The target was a cytoplasmic protein from Stappiaceae, possibly a single domain of it.

Target sequence: MNPDAVVAAHKLSTRQRQRYQNDTQVGCFYCEAVFLAKEIEEWCNEIGEREVTAMCPRCGIDSVISIQEVAELGVSGEEFPKLLKAMSRRWFRQ

Starting minibinder: NLSKKEVKEIAREVKRIAIRLLKKTKSPELKRKLKLAIRVAEIMENNPQPEHARQLRYYKELLEYVKSQ

Backbone model:
Amino acid sequence: MNPDAVVAAHKLSTRQRQRYQNDTQVGCFYCEAVFLAKEIEEWCNEIGEREVTAMCPRCGIDSVISIQEVAELGVSGEEFPKLLKAMSRRWFRQ
Amino acid sequence: NLSKKEVKEIAREVKRIAIRLLKKTKSPELKRKLKLAIRVAEIMENNPQPEHARQLRYYKELLEYVKSQ
């Protein structure tokens, strides 16, 4: 796992609403659940934009990233669960 | 930008109020959102992360809406 991908993927966890389609495959790096973007029910605000950042439908944390976007960082779909775990340790676990 | 101490304090307040409102709220949809607020608040209280505290602002607004009902 490229450690730079852990940091770069974190930047993709905001302002996702216009980038996601209903069938976009996503995951949460707090609870490590994987689901489709259509399951996202709540979007929080960012500076200058209302309701643009995804909140996980399982745990409520604004920690959602997409498989397709992290593939552009060199993370394969098979590596996606490992990325979620690495990010969970980096930002949410001691 | 919020400090970890500020995030923790906000989370404690959100949790306290959300628990109180959950006992009074009848709407299943609002109950679900209040339960999520409690879960998020507990997470942020125990491991405050300023980069991920923006949802606490969302839940504070929700609590004010629920109070007004």
């Amino acid at each position: 796992m490229n450690p730079d991908a852990v940091v770069a993927a974190h930047k993709l966890s905001t302002r996702q609403r216009q980038r996601y389609q209903n069938d976009t495959q996503v995951g949460c790096f707090y609870c490590e659940a994987v689901f489709l973007a259509k399951e996202i029910e709540e979007w929080c605000n960012e500076i200058g934009e209302r309701e643009v950042t995804a909140m996980c439908p399982r745990c409520g944390i604004d920690s959602v990233i997409s498989i397709q976007e992290v593939a552009e960082l060199g993370v394969s779909g098979e590596e996606f669960p490992k990325l979620l775990k690495a990010m969970s340790r980096r930002w949410f676990r001691q | 930008n919020l400090s970890k101490k500020e995030v923790k304090e906000i989370a404690r307040e959100v949790k306290r109020i959300a628990i109180r409102l959950l006992k009074k709220t009848k709407s299943p949809e609002l109950k679900r959102k209040l339960k999520l607020a409690i879960r998020v608040a507990e997470i942020m209280e125990n491991n405050p992360q300023p980069e991920h505290a923006r949802q606490l602002r969302y839940y504070k607004e929700l609590l004010e809406y629920v109070k007004s009902q």

Every structure and binding outcome below came from prediction, not measurement.

## Round 1: R54Q

R54Q was expected to weaken the complex greatly. On the binder's third helix, R54 had formed salt bridges with the target's E46 and D62. The variant could not be placed reliably on the target, perhaps because neutral glutamine offers those acids no counter-charge. Arginine stayed.

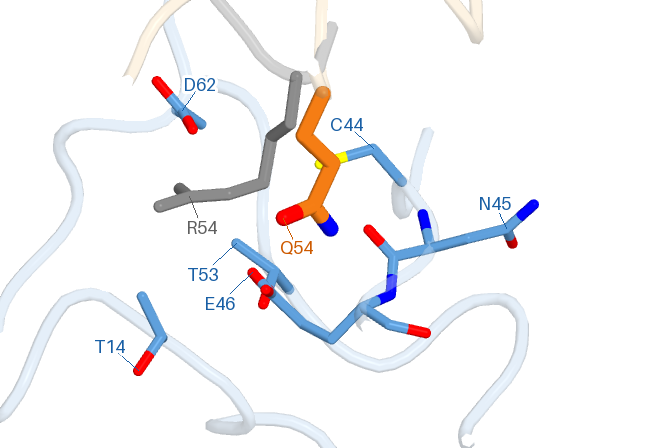
R54Q laid onto the parent's pose near target E46 and D62, with the old side chain gray, the new one orange and target residues blue. Only one of the repeated predictions is pictured each time, with dashes for its possible hydrogen bonds; the description keeps to bonds found in a majority of the models.

## Round 2: R32N

Carrying R32N, the binder was predicted to be far weaker than the parent. R32, on the second helix, had paired with the target's E41 and E42. Asparagine, short and uncharged, likely could not replace those salt bridges. No dependable complex emerged, and the change was dropped.

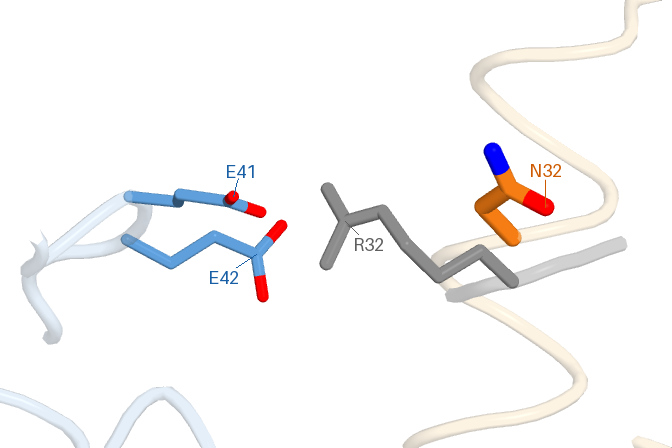
R32N beside target E41 and E42.

## Round 3: Q49H

The Q49H variant far outperformed the parent in the predictions and replaced it. In the loop before the third helix, Q49 had hydrogen-bonded to the backbone of target W91 and rested against F92. Histidine kept only the F92 contact. Elsewhere, binder L36 reached target G60, while R32 lost target E42 and V40 lost target I61. A ring may suit this aromatic patch, but the contacts did not explain so large a gain.

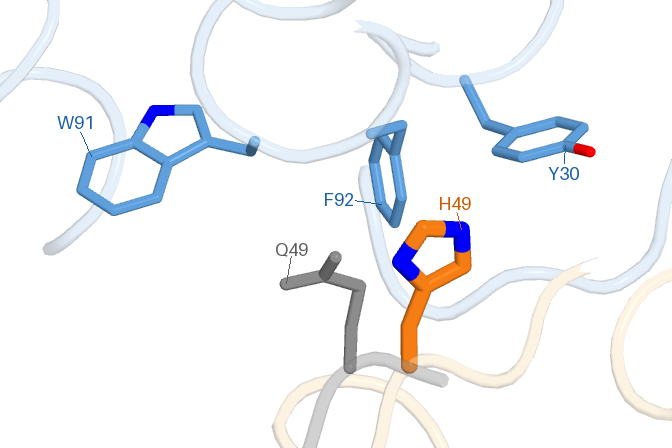
Q49H near target Y30, W91 and F92.

## Round 4: H52Y+Q55L

With H52Y+Q55L, the modelled interface was worse than the parent's. On the third helix, H52 had hydrogen-bonded to target H10 and D62, whereas tyrosine only lay against I61 and F92. Leucine kept Q55's contacts with target C44 and M55 and added I61 and D62. Lost polar bonds may have outweighed the extra packing, though neither change could be blamed individually. Both were discarded.

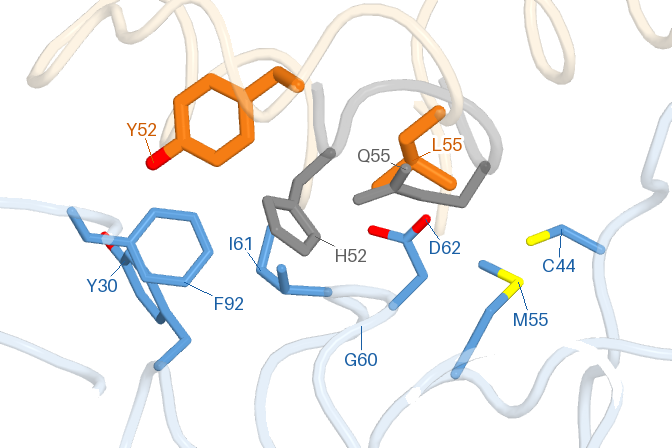
H52Y+Q55L among target C44, M55, I61, D62 and F92.

## Round 5: V14F

In the V14F variant, predicted recognition of the target improved, making it the new parent. Neither side chain at this first-helix position touched the target steadily. Binder L36 moved from target G60 to E42 and M55, R32 switched from target E41 to E42, and R39 lost its bond to the backbone of target R58. The larger side chain may have acted indirectly, by adjusting how the binder's helices packed.

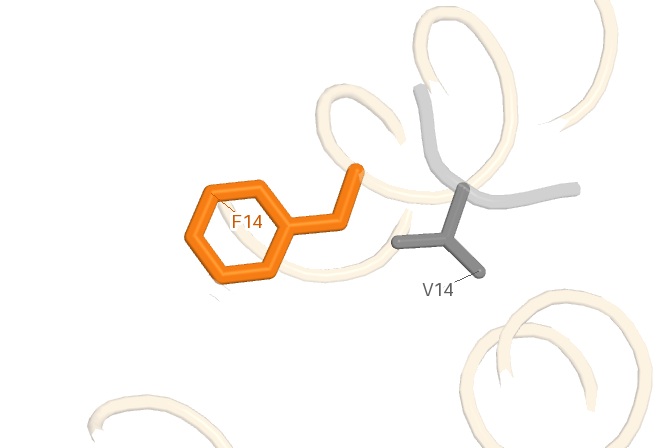
V14F, with no target residue close enough to draw.

## Round 6: H52F+L62F

H52F+L62F was expected to strengthen the complex, and both changes were carried forward. By now binder H52 sat against target Y30, I61 and F92, and phenylalanine kept all three contacts. Position 62, also on the third helix, had no steady target contact before or after, and binder R57 lost a salt bridge to target E46. A nonpolar ring plausibly suited the hydrophobic neighbours of position 52, but the credit could not be divided.

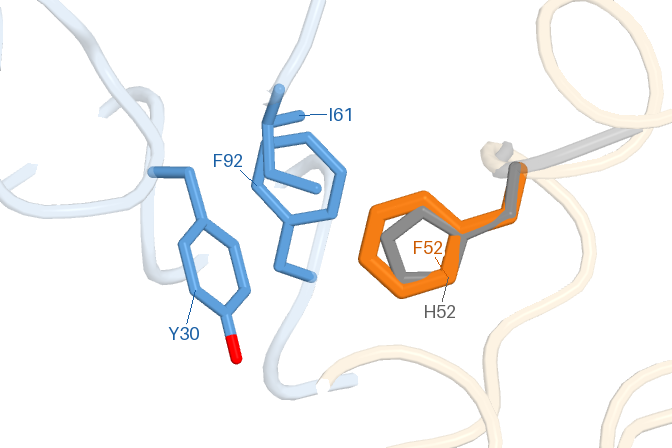
H52F against target Y30, I61 and F92.

## Round 7: F52Y+R54Q

Carrying F52Y+R54Q, the binder was modelled as much weaker, and the parent stood. F52 had occupied the target's Y30, I61 and F92 patch, while R54 touched target T14 and held D62 through a salt bridge and a backbone hydrogen bond. The variant found no reliable placement. R54Q alone had done similar damage in round 1, so this said little about tyrosine.

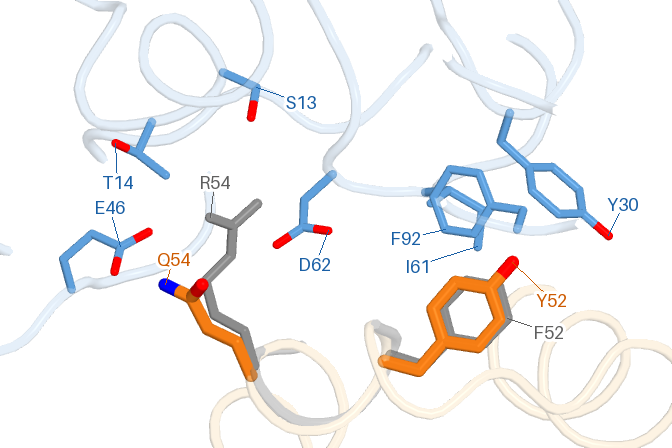
F52Y+R54Q laid onto the parent's pose near target T14, Y30, I61, D62 and F92.

## Round 8: F52L

F52L fell far short of the parent in predicted binding and was set aside. Leucine still touched target I61 and F92 but no longer Y30. Binder I43 gained target I61, while H49 lost its bond to target Q94 and R54 lost target T14. Hydrophobicity alone was apparently insufficient here: the broader aromatic ring seemed necessary to span the patch.

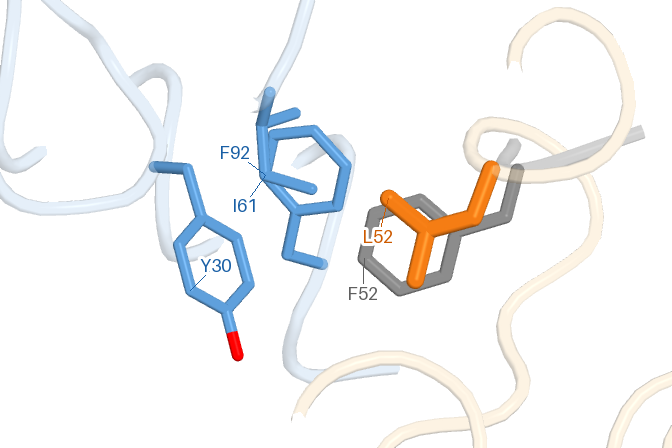
F52L near target Y30, I61 and F92.

## Round 9: V40I+R54P

The computed interface for V40I+R54P was far worse, and neither change was kept. V40, on the second helix, had rested on target G60, and R54 had gripped target D62. The variant had no trustworthy bound structure. Proline removes the charge and tends to disrupt helices, which could account for the result, so the effect of isoleucine remained unknown.

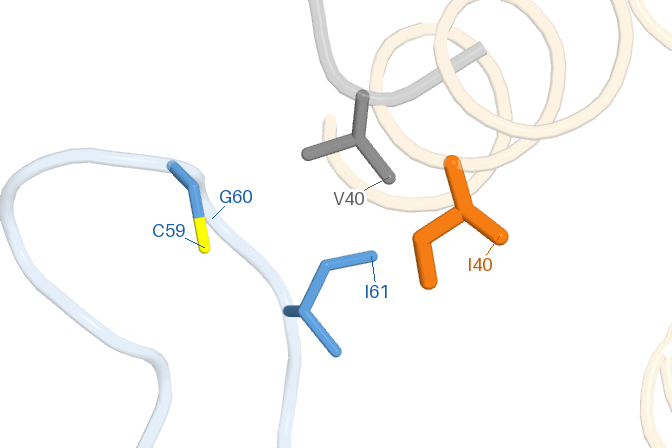
V40I beside target C59, G60 and I61.

## Round 10: E51I

In the E51I variant, modelled recognition was poorer than in the parent, which was retained. Binder E51, early in the third helix, had hydrogen-bonded to target H10 and packed against H10, W91 and F92. Isoleucine preserved the packing but could not make the bond, and binder H49 also lost its bond to target Q94. The site seemed to prefer a polar group.

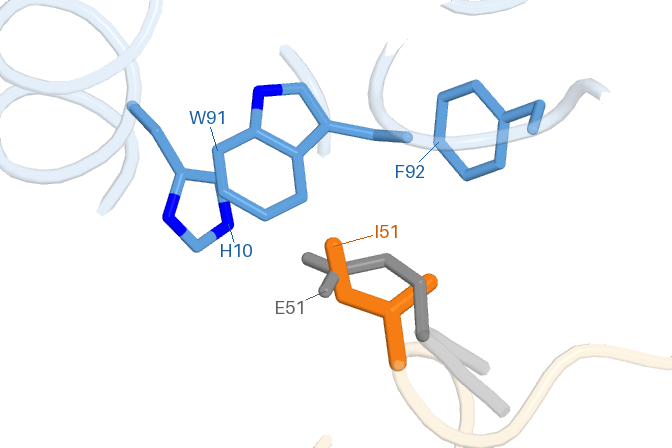
E51I near target H10, W91 and F92.

## Round 11: E51Y

E51Y was expected to weaken the complex sharply and was not adopted. Like glutamate, tyrosine hydrogen-bonded to target H10 and touched H10, W91 and F92, so the local contacts did not explain the drop. Binder K33 lost its salt bridge to target E42, and R54 lost target T14, suggesting that the bulky ring shifted the binder.

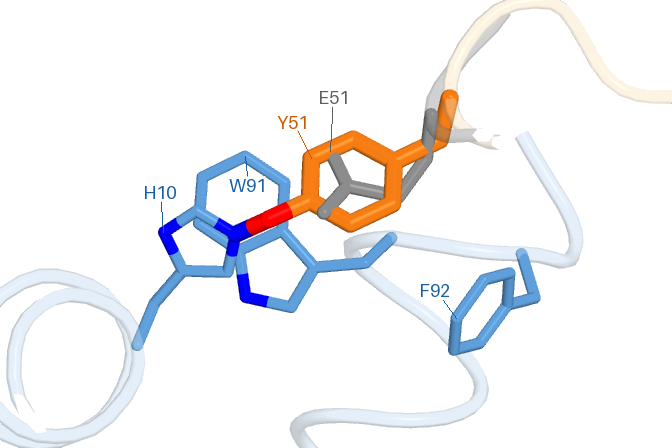
E51Y near target H10, W91 and F92.

## Round 12: E51N

Carrying E51N, the binder was predicted to bind about as well as the parent, so glutamate stayed. Asparagine gave up target H10, hydrogen-bonded to the backbone of W91 instead, and still packed against W91 and F92. Binder K4 and N47 lost their bonds to target Q94 and Y30, respectively. Evidently neither the negative charge nor the H10 bond was essential when a small polar residue found another partner.

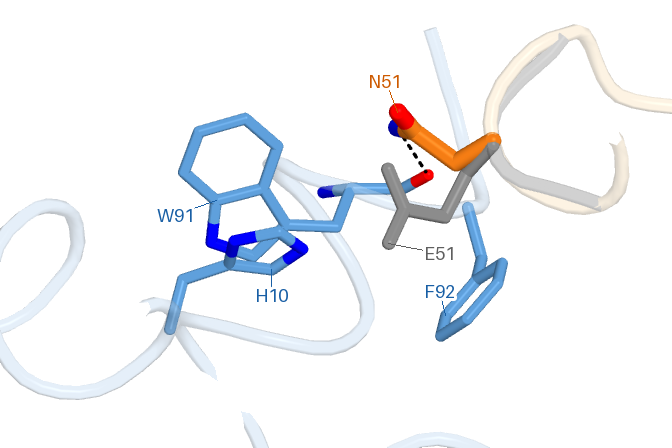
E51N near target H10, W91 and F92.

## Round 13: R54E

R54E badly underperformed the parent in the predictions and was rejected. Arginine's contacts with target T14 and D62 vanished, and glutamate only grazed N45. Binder N47 and H49 also lost their bonds to target Y30 and Q94. An acid was probably repelled by D62, consistent with every earlier loss of the positive charge here.

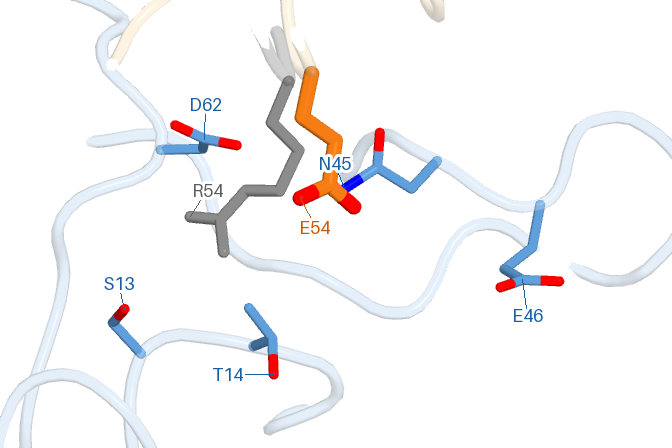
R54E near target T14, N45, E46 and D62.

## Round 14: Q55H

For Q55H, the predicted interface was much worse, and the parent was unchanged. Binder Q55 had come to hydrogen-bond with the backbone of target G60 and D62 while lying against I61 and D62. Histidine yielded no convincing complex. Its stiffer ring probably could not reproduce the bonds that a flexible amide made to this loop.

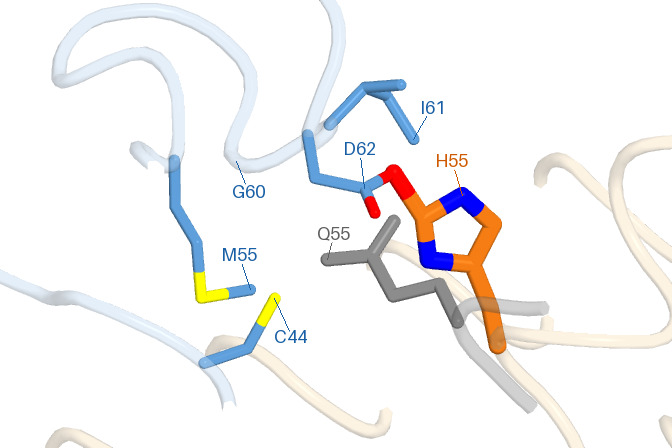
Q55H beside target G60, I61 and D62.

## Round 15: H49P

In the H49P variant, computed recognition was far poorer, so histidine remained. In the parent, binder H49 bonded to the backbone of target W91 and Q94 and packed against W91 and F92. The variant could not be positioned with confidence. Proline cannot donate hydrogen bonds and may also have distorted the binder's loop.

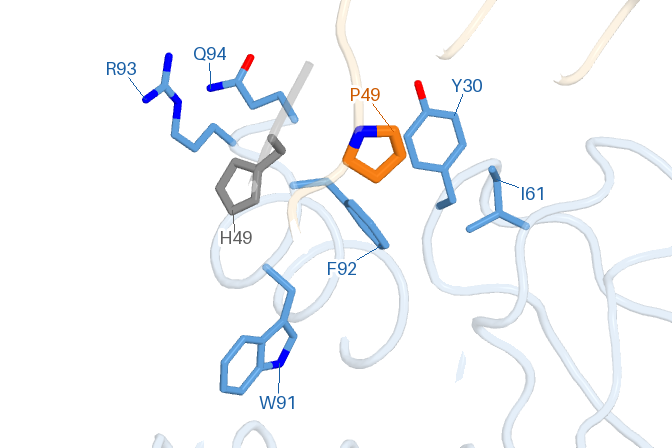
H49P near target W91, F92 and Q94.

## Round 16: I43V+E51T

I43V+E51T was expected to leave binding about unchanged and was not carried forward. On the second helix, valine kept I43's contact with target Y30 and traded C59 for I61. Threonine behaved like the earlier asparagine, leaving target H10 for a bond to the W91 backbone while still touching W91 and F92. Both changes looked tolerable, though opposing effects could have cancelled.

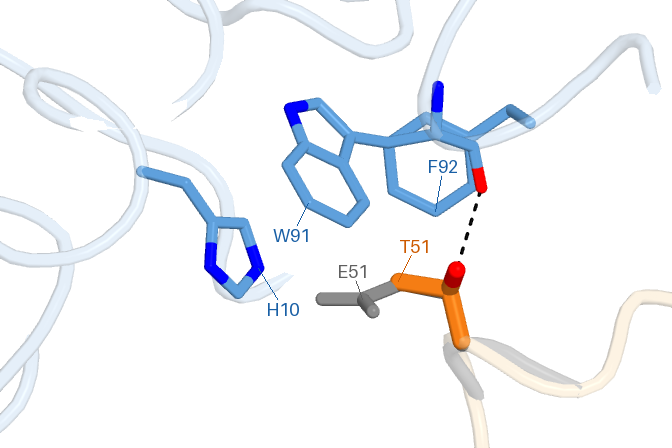
E51T near target H10, W91 and F92.

## What the target wants

The best design came from round 6 and carried V14F+Q49H+H52F+L62F. It had a confidently modelled interface and was predicted to bind far better than the start.

Final sequence: NLSKKEVKEIAREFKRIAIRLLKKTKSPELKRKLKLAIRVAEIMENNPHPEFARQLRYYKEFLEYVKSQ

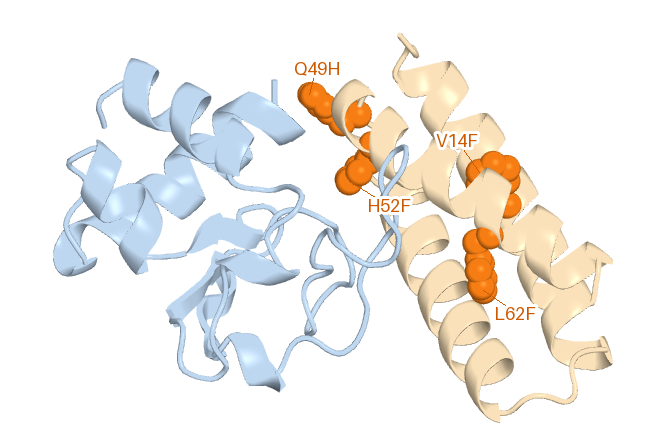
The final complex, with the target pale blue, the binder pale orange and side chains that differ from the start as orange spheres.

The predictions favored a binder that covered the target's aromatic patch while anchoring to its G60–D62 loop. At the patch, they favored histidine at binder position 49, against target W91 and F92, and phenylalanine at 52, spanning Y30, I61 and F92. At the loop, they favored arginine at 54 for the charge of D62 and glutamine at 55 for backbone hydrogen bonds. Position 51 suited a modest polar side chain: glutamate, asparagine or probably threonine.

Around this core, binder L36, V40, I43 and Y58 supplied packing, and K33 paired with target E42. Arginine at 32 mattered in the starting design, although it was not among the final contacts. F14 helped without steady target contact, while the separate value of F62 was untested.

The predictions argued against any tested replacement of R54, and against proline at 49, isoleucine or tyrosine at 51, leucine at 52 and histidine at 55.